# Antibody mutations against an HxlR-type helix-turn-helix protein

The site posed a mixed chemical problem. Its strands and helices placed acidic side chains, which are costly to bury without polar partners, beside an aromatic ring and small nonpolar residues. The target was an HTH hxlR-type domain-containing protein from Bacillaceae, and the binder was an antibody Fv. All structures and outcomes here were computed predictions, untested by experiment.

Target sequence: MDQKKICPRFEKALKILNHRWNTLLIFQLLDGPQRYSVIKNQLNISSRVLTERLKELETEEIVLRTVIPSTPVVIEYELTEKGYALAPVLKAIEQWSSEWVAITEK

Starting antibody: VH: QVQLVQSGAEVKKPGSSVKVSCKVSGGTFFTKSINWVRQAPGQGLEWMGRIISAADLLNYAQKFQGRVTITADESTSTAYMELSSLRSEDTAVYYCARMLLGNGFGIWGQGTMVTVSS VL: DIQMTQSPSSLSASVGDRVTITCQASQDITKSLNWYQHKPGKAPNLLISDASKLQTGVPSRFSGSGSGTHFTFTISSLQPEDIATYYCQHYRVSRPTTFGQGTKLEIK

Predicted structure:
């Protein structure tokens, strides 16, 4: 009779996680702080998309941009505590995919 | 209401170890950090380390590297801090703490007095 | 590795005075700085997070500002119950956390 009501917080979380690059970025950053160029190369992502996604994740307080004192100054991106709280979600997706998702070989 | 409840006061001999527990009740344990902070008499606050069980994240302050071990038992929602090779200067109140909202330690345990004496 | 230096180390002021405490970071920490009040026999109490975010239930006479390496904590009108030691703290989950050495505040 009653429809299942989707919690607005859950719907907002899905909007963040449903974006392919958002989840891949969070997953990449589980390994610790990384420079922009390292993230770009590891994910093979365009600079335009990477910049846009990092900005969104900063706005959601999932990612923090950090400054390392050196000459020249080094800029890194890292997960916040909110970002690290997604670790079990991403690990569950990874585990599920290893058991249930087929990859077509060439 | 989230509460952090610590184990009771301890008196230890130099050279021994102490293990302080911090039980989380009334809230999430697995995905939130548990941080350990101490204060020796007449001294300031000193962060020792943190654990986030869900992320397998462990950080230790450089000063305590090699002497401190932080662990967690998810089944009992309890974190532990073990400090080895105790010295008289390790006499302090030891706190566990975590974030409430935002990026600060908004929730603290009641503190555990550890006295190291001959 | 980040060093947090508070100034002054101790301070004596009268009820109603404006009190200012500063905290200097050894490197740019953006706004990742918190302020705590610590009274004897009690656990520390978080007053301000992220340089300027006043915590729920904290009186509006407390404020914080700053970014980068220089941060300021202000009590606009000192009250008798504000006797405590105040600490700044750098917090980022991926890195070691550091407290300042503390500022002991007394009332004349």
């Amino acid at each position: 009779m009653d429809q299942k009501k989707i919690c607005p917080r859950f719907e907002k979380a899905l909007k963040i996680l449903n974006h392919r690059w958002n989840t891949l970025l969070i997953f990449q950053l589980l390994d610790g702080p990384q420079r922009y160029s390292v993230i770009k190369n590891q994910l093979n992502i365009s600079s335009r998309v990477l910049t846009e996604r990092l900005k969104e994740l900063e706005t959601e307080e999932i990612v923090l941009r950090t400054v390392i004192p050196s000459t020249p100054v080094v800029i890194e991106y890292e997960l916040t505590e909110k970002g690290y709280a997604l670790a079990p979600v991403l690990k569950a997706i990874e585990q599920w995919s290893s058991e249930w998702v087929a990859i077509t070989e060439k | 209401q989230v509460q952090l409840v610590q184990s009771g006061a301890e008196v230890k001999k130099p050279g021994s170890s102490v293990k302080v527990s911090c039980k989380v009740s009334g809230g999430t344990f697995f995905t939130k950090s548990i941080n350990w902070v101490r204060q020796a008499p007449g001294q300031g606050l000193e962060w020792m380390g943190r654990i986030i069980s869900a992320a397998d994240l462990l950080n230790y302050a450089q000063k305590f590297q090699g002497r401190v071990t932080i662990t967690a038992d998810e089944s009992t929602s309890t974190a532990y801090m073990e400090l080895s090779s105790l010295r008289s200067e390790d006499t302090a109140v030891y706190y566990c703490a975590r974030m409430l909202l935002g990026n600060g330690f908004g929730i603290w345990g009641q503190g555990t007095m550890v006295t190291v004496s001959s | 590795d980040i060093q947090m230096t508070q100034s002054p180390s101790s301070l004596s002021a009268s009820v109603g005075d404006r009190v200012t405490i500063t905290c200097q970071a050894s490197q740019d920490i953006t706004k990742s700085l918190n302020w705590y009040q610590h009274k004897p026999g009690k656990a520390p109490n978080l007053l301000i997070s992220d340089a300027s975010k006043l915590q729920t239930g904290v009186p509006s006479r407390f404020s914080g500002s700053g970014s980068g390496t220089h941060f300021t904590f202000t009590i606009s009108s000192l009250q008798p119950e504000d006797i405590a030691t105040y600490y700044c703290q750098h917090y980022r989950v991926s890195r070691p956390t550091t407290f300042g050495q503390g500022t002991k505040l007394e009332i004349k």

The prefixes H: and L: mark the antibody's heavy and light chains, each numbered sequentially, and unprefixed residues belong to the target. Each variant was compared with its parent, the best design up to that point.

## Variant 1

Binding was examined for H:L57K with L:Y91V, and the predicted result was a gain over the starting design. In CDR-H2, H:Lys57 lay against Tyr84 as the leucine had, presumably using its aliphatic stem. In CDR-L3, L:Val91 gave up the tyrosine's hydrogen bond to Glu81, while L:Ser94 gained contact with Glu78. The lost bond appeared dispensable, although neither mutation could be credited alone. This variant became the parent.

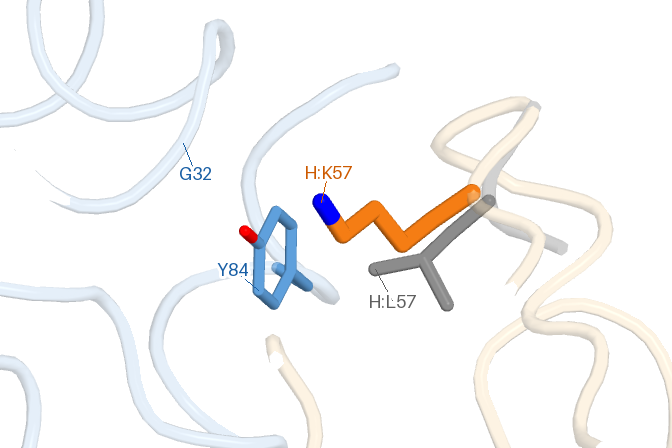
H:L57K near Gly32 and Tyr84, with the old side chain gray, the new one orange and target residues blue. Throughout, dashed lines are the polar contacts of just the one model drawn; a bond that most other predictions lack is treated as absent in the text.

## Variant 2

With H:F30I, H:T31S, H:K32Y and H:M99L in place, predicted binding was weaker than for the parent. In CDR-H1, position 30 lost Pro88, H:Ser31 only grazed Ala85, and position 32 lost its faint contact with Glu81. H:Leu99 in CDR-H3 still met Glu81, but the contacts of H:Lys57 with Tyr84 and L:Ser94 with Glu78 disappeared. The interface had thinned in several places, with no single cause identifiable.

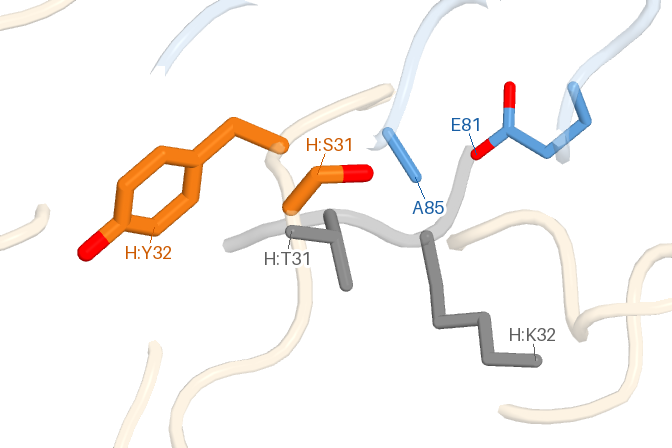
H:T31S and H:K32Y beside Glu81 and Ala85.

## Variant 3

H:A55F and L:V93K gave what was likely a far poorer binder than the parent. No reliable pose emerged. Both original residues had rested against Tyr84, and L:Val93 also against Thr80 and Glu81. The longer replacements may have crowded this closely fitted patch.

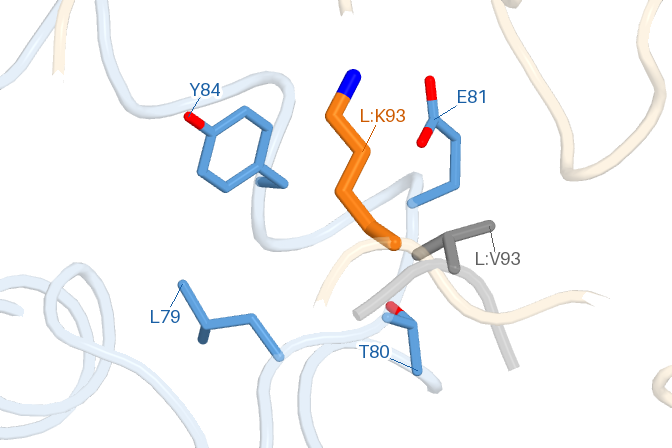
L:V93K with Leu79, Thr80, Glu81 and Tyr84.

## Variant 4

For H:L101D, L:V91F and L:T97S, the computed result was a gain over the parent. None of these CDR3 positions touched the target consistently before or after. Elsewhere, H:Lys32 formed a salt bridge with Glu81, and L:Arg95 added packing against Glu78. An indirect effect on loop shape was plausible but unproven. All three mutations were carried forward.

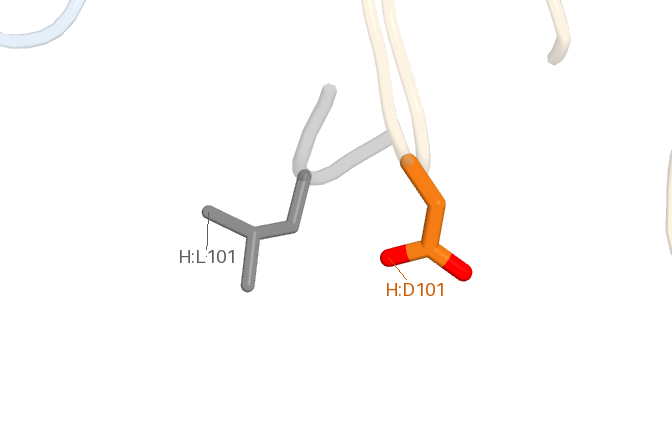
H:L101D, with no target residue close enough to be drawn.

## Variant 5

With H:F30I and L:T30Q in place, modelled binding was about the same as for the parent. In CDR-L1, glutamine reached a strand that threonine had not engaged, hydrogen bonding to the Arg65 backbone and to Thr66, against which it also packed. H:Ile30 lost Pro88, while the H:Ala54 backbone bonded to Lys91. Gains and losses may have cancelled, and the parent was retained.

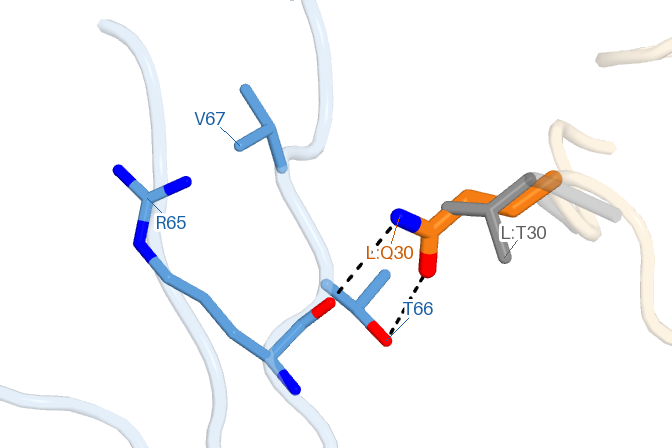
L:T30Q alongside Arg65, Thr66 and Val67.

## Variant 6

H:S33H and H:A55F produced what was predicted to be a far poorer binder than the parent. The complex could not be placed with confidence. H:Ser33 had hydrogen bonded to Glu81 through both backbone and side chain, a geometry that histidine might not reproduce. Phenylalanine at H:55 had now accompanied two large losses, suggesting little room beside Tyr84, though it was never tested alone.

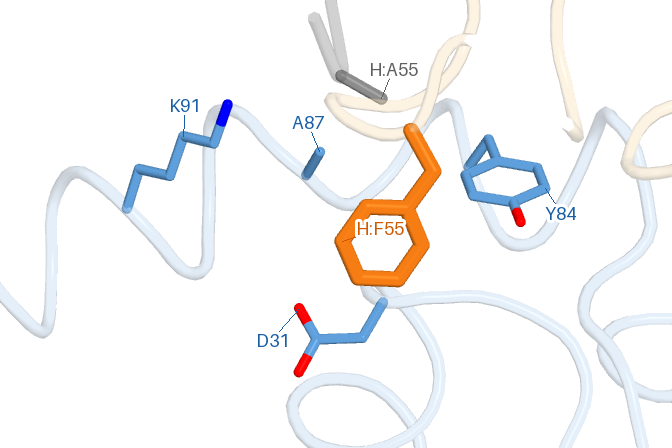
H:A55F laid onto the parent's pose, with Asp31, Tyr84, Ala87 and Lys91.

## Variant 7

Binding was examined for H:I52L, H:D56G and L:R95K, and the prediction was a loss relative to the parent. H:Leu52 only brushed Glu81 and Tyr84, whereas isoleucine had packed against the ring. H:Gly56 removed the salt bridge to Lys91. L:Arg95 had touched Pro33 and paired with Glu76 and Glu78, but lysine held none of these. Several other contacts lapsed, and a salt bridge from L:Lys53 to Glu61 apparently did not compensate.

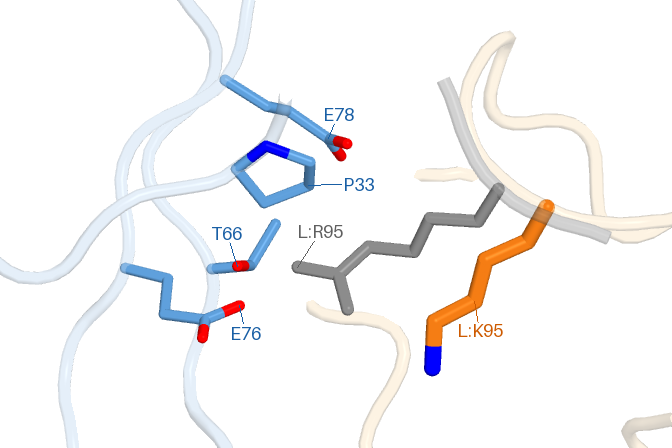
L:R95K with Pro33, Thr66, Glu76 and Glu78.

## Variant 8

With H:F30M, L:D28L and L:R95K in place, binding was expected to be weaker than for the parent. L:Leu28 settled against Val67 and Pro69, where aspartate had only skimmed the proline. However, H:Met30 lost Pro88, H:Lys32 lost its salt bridge, and L:Lys95 retained only Glu76. Arginine's broad guanidinium group seemed better able than lysine's amine to span neighboring carboxylates.

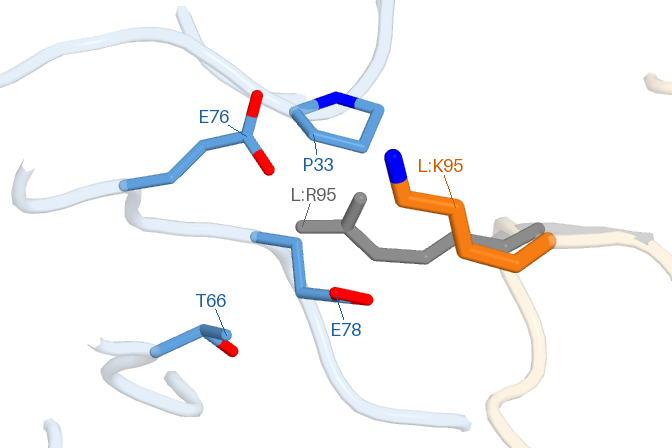
L:R95K in this variant, near Pro33, Thr66, Glu76 and Glu78.

## Variant 9

L:R92M and L:S94I made a binder that was likely far poorer than the parent. Its pose was too uncertain to interpret. In the parent, L:Arg92 had lain against Leu64, hydrogen bonded to Thr66 and formed a salt bridge with Glu78. L:Ser94 had bonded to the same glutamate while fitting against Pro33 and Tyr84. Nonpolar replacements plausibly deprived Glu78 of partners.

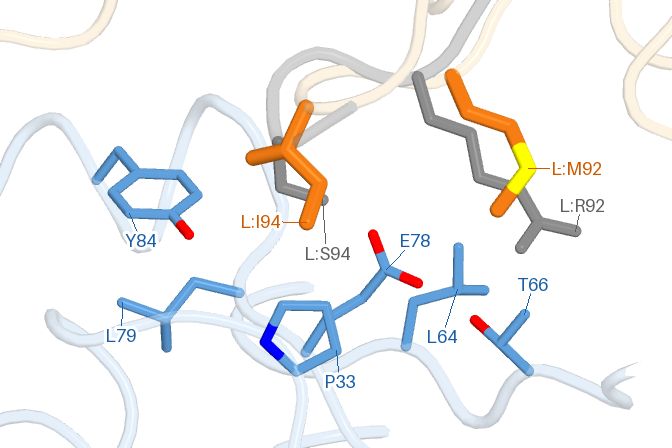
L:S94I and L:R92M among Pro33, Leu64, Thr66, Glu78, Leu79 and Tyr84.

## Variant 10

For H:F30W with L:S94K, the predicted result was a large loss relative to the parent. No dependable pose was found. Tryptophan enlarged the residue that had met Pro88, and lysine replaced the compact serine near Pro33, Glu78 and Tyr84. A positive charge might have suited Glu78, but the space probably could not take so long a side chain.

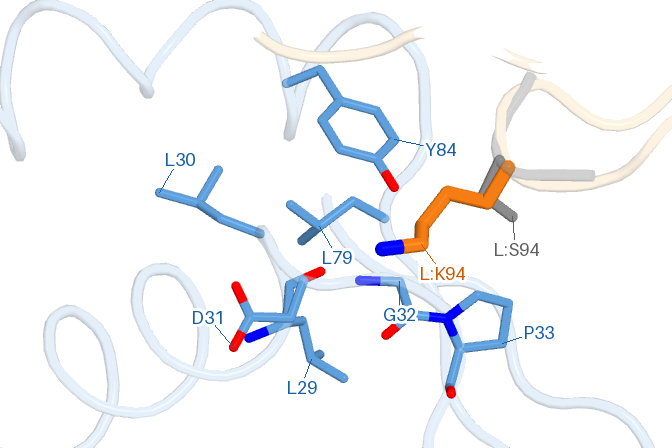
L:S94K laid onto the parent's pose, with Leu29 through Pro33, Leu79 and Tyr84.

## Variant 11

With H:F30V, H:A54V, L:S94D and L:R95P in place, computed binding was far weaker than for the parent. H:Val54 kept contact with Pro88, but H:Val30 did not, and CDR-H1 also lost packing on Ala85 and its salt bridge to Glu81. L:Asp94 still touched Pro33 and bonded to Glu78 through backbone, yet brought a negative charge close to that glutamate. L:Pro95 lost all the arginine's contacts. Repulsion combined with missing salt bridges was a likely explanation.

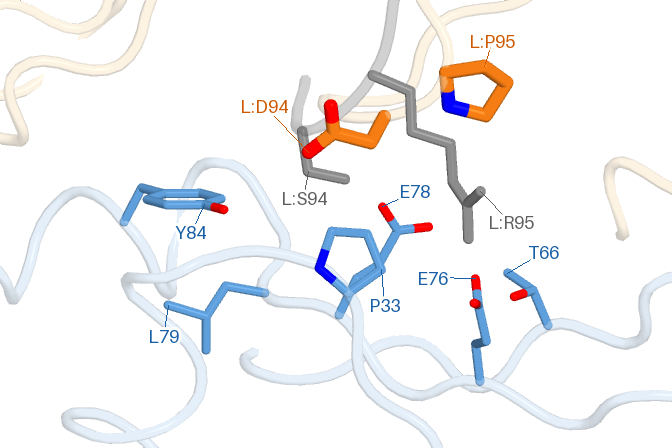
L:S94D and L:R95P near Pro33, Thr66, Glu76, Glu78, Leu79 and Tyr84.

## Variant 12

H:F30I, H:T31S, H:L58T and L:T30Q yielded what was likely a better binder than the parent. L:Gln30 again bonded to the Arg65 backbone and Thr66. H:Ile30 and H:Ser31 touched the target only lightly, and H:58 remained out of contact. H:Lys57 exchanged packing on Tyr84 for a hydrogen bond to the Asp31 backbone, while H:Lys32 lost its salt bridge. Only H:T31S and H:L58T distinguished this design from variant 5, so one or both apparently tipped the balance. It became the parent.

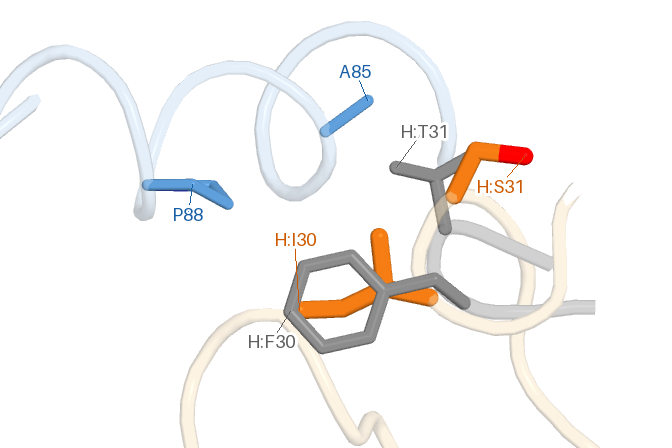
H:T31S and H:F30I beside Ala85 and Pro88.

## Variant 13

Binding was examined for H:S33T, H:M99P and L:R92Y, and the modelled result was a large loss relative to the parent. Both heavy-chain replacements preserved their contacts with Glu81. L:Tyr92 still covered Leu64 but lacked the bonds to Thr66 and Glu78, and L:Ser94 lost its Glu78 hydrogen bond and Tyr84 packing. Despite new packing elsewhere, disruption around Glu78 seemed the likeliest cause.

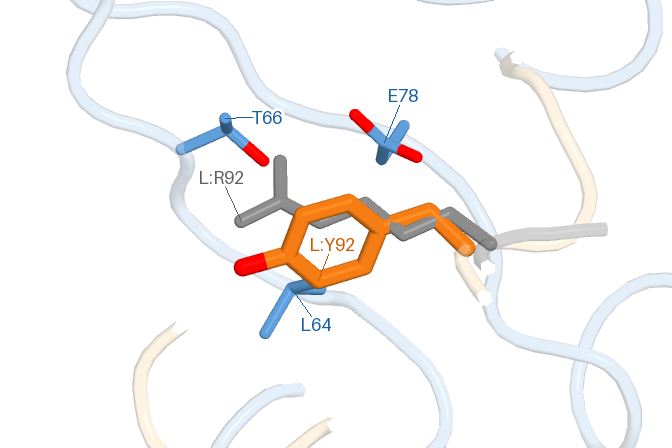
L:R92Y with Leu64, Thr66 and Glu78.

## Variant 14

With H:K32Y, H:L100G and H:F105W in place, predicted binding was stronger than for the parent. H:Tyr32 only grazed Glu81, as lysine had, and neither CDR-H3 position made lasting contact before or after. The contacts did not explain the gain. All three mutations were kept.

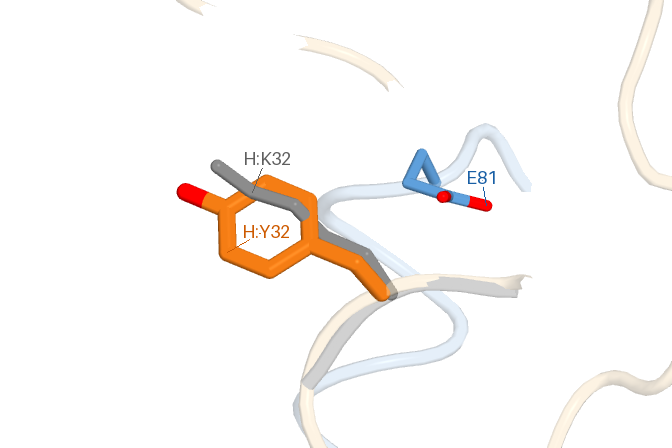
H:K32Y beside Glu81.

## Variant 15

H:S31N, L:R92K and L:V93Y gave what was expected to be a far poorer binder than the parent. H:Asn31 sat more firmly against Ala85, but L:Lys92 scarcely reached Leu64 and Thr66 and formed no salt bridge with Glu78. L:Tyr93 kept Thr80 and Glu81 while trading Tyr84 for Leu64. L:Ser94 gained a backbone bond to Glu78 but left Pro33, and L:Gln30 lost Arg65. Positive charge alone appeared insufficient at L:92, although the bulkier L:93 may also have contributed.

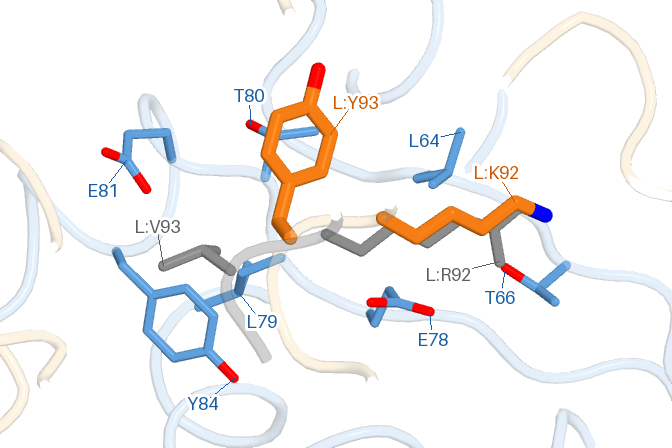
L:V93Y and L:R92K among Leu64, Thr66, Glu78, Leu79, Thr80, Glu81 and Tyr84.

## What the predictions favored

The best design was variant 14, which accumulated the mutations of variants 1, 4, 12 and 14. It was predicted to bind far better than the starting antibody, with moderate confidence in the modelled interface.

Final antibody: VH: QVQLVQSGAEVKKPGSSVKVSCKVSGGTFISYSINWVRQAPGQGLEWMGRIISAADKTNYAQKFQGRVTITADESTSTAYMELSSLRSEDTAVYYCARMGDGNGWGIWGQGTMVTVSS VL: DIQMTQSPSSLSASVGDRVTITCQASQDIQKSLNWYQHKPGKAPNLLISDASKLQTGVPSRFSGSGSGTHFTFTISSLQPEDIATYYCQHFRVSRPSTFGQGTKLEIK

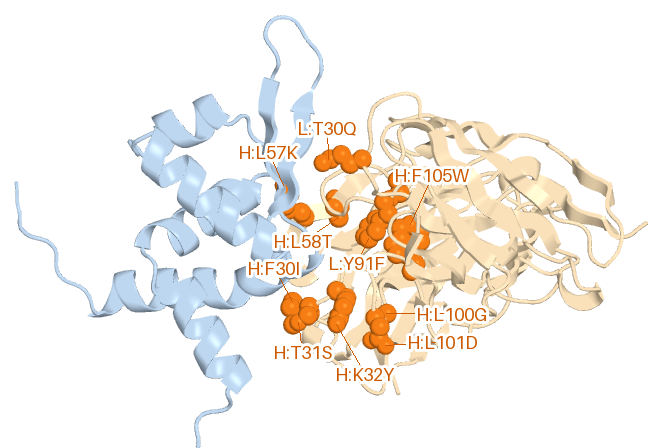
The final complex, with the target pale blue, the binder pale orange and side chains differing from the start as orange spheres.

The predictions favored preserving CDR-L3 positions 92 to 95. Arginines at L:92 and L:95 paired with Glu78, the latter also with Glu76, while the small hydroxyl-bearing L:Ser94 bonded to Glu78 and the compact L:Val93 fitted against Thr80, Glu81 and Tyr84. Every variant altering this segment fared worse, although each carried other mutations too.

On the heavy chain, the favored arrangement used H:Ser33 to hydrogen bond to Glu81 and H:Met99 to pack against it. Nonpolar H:Ile52 and H:Ala55 met Tyr84, and H:Ala54 met Pro88. At the margins, the long polar side chains of H:Lys57 and L:Gln30 reached the target backbone at Asp31 and Arg65.

Gains came from changes around this core, often at positions without direct contact. The predictions argued against bulk at H:55, L:93 or L:94, against negative charge beside Glu78, and against replacing either CDR-L3 arginine, even with lysine.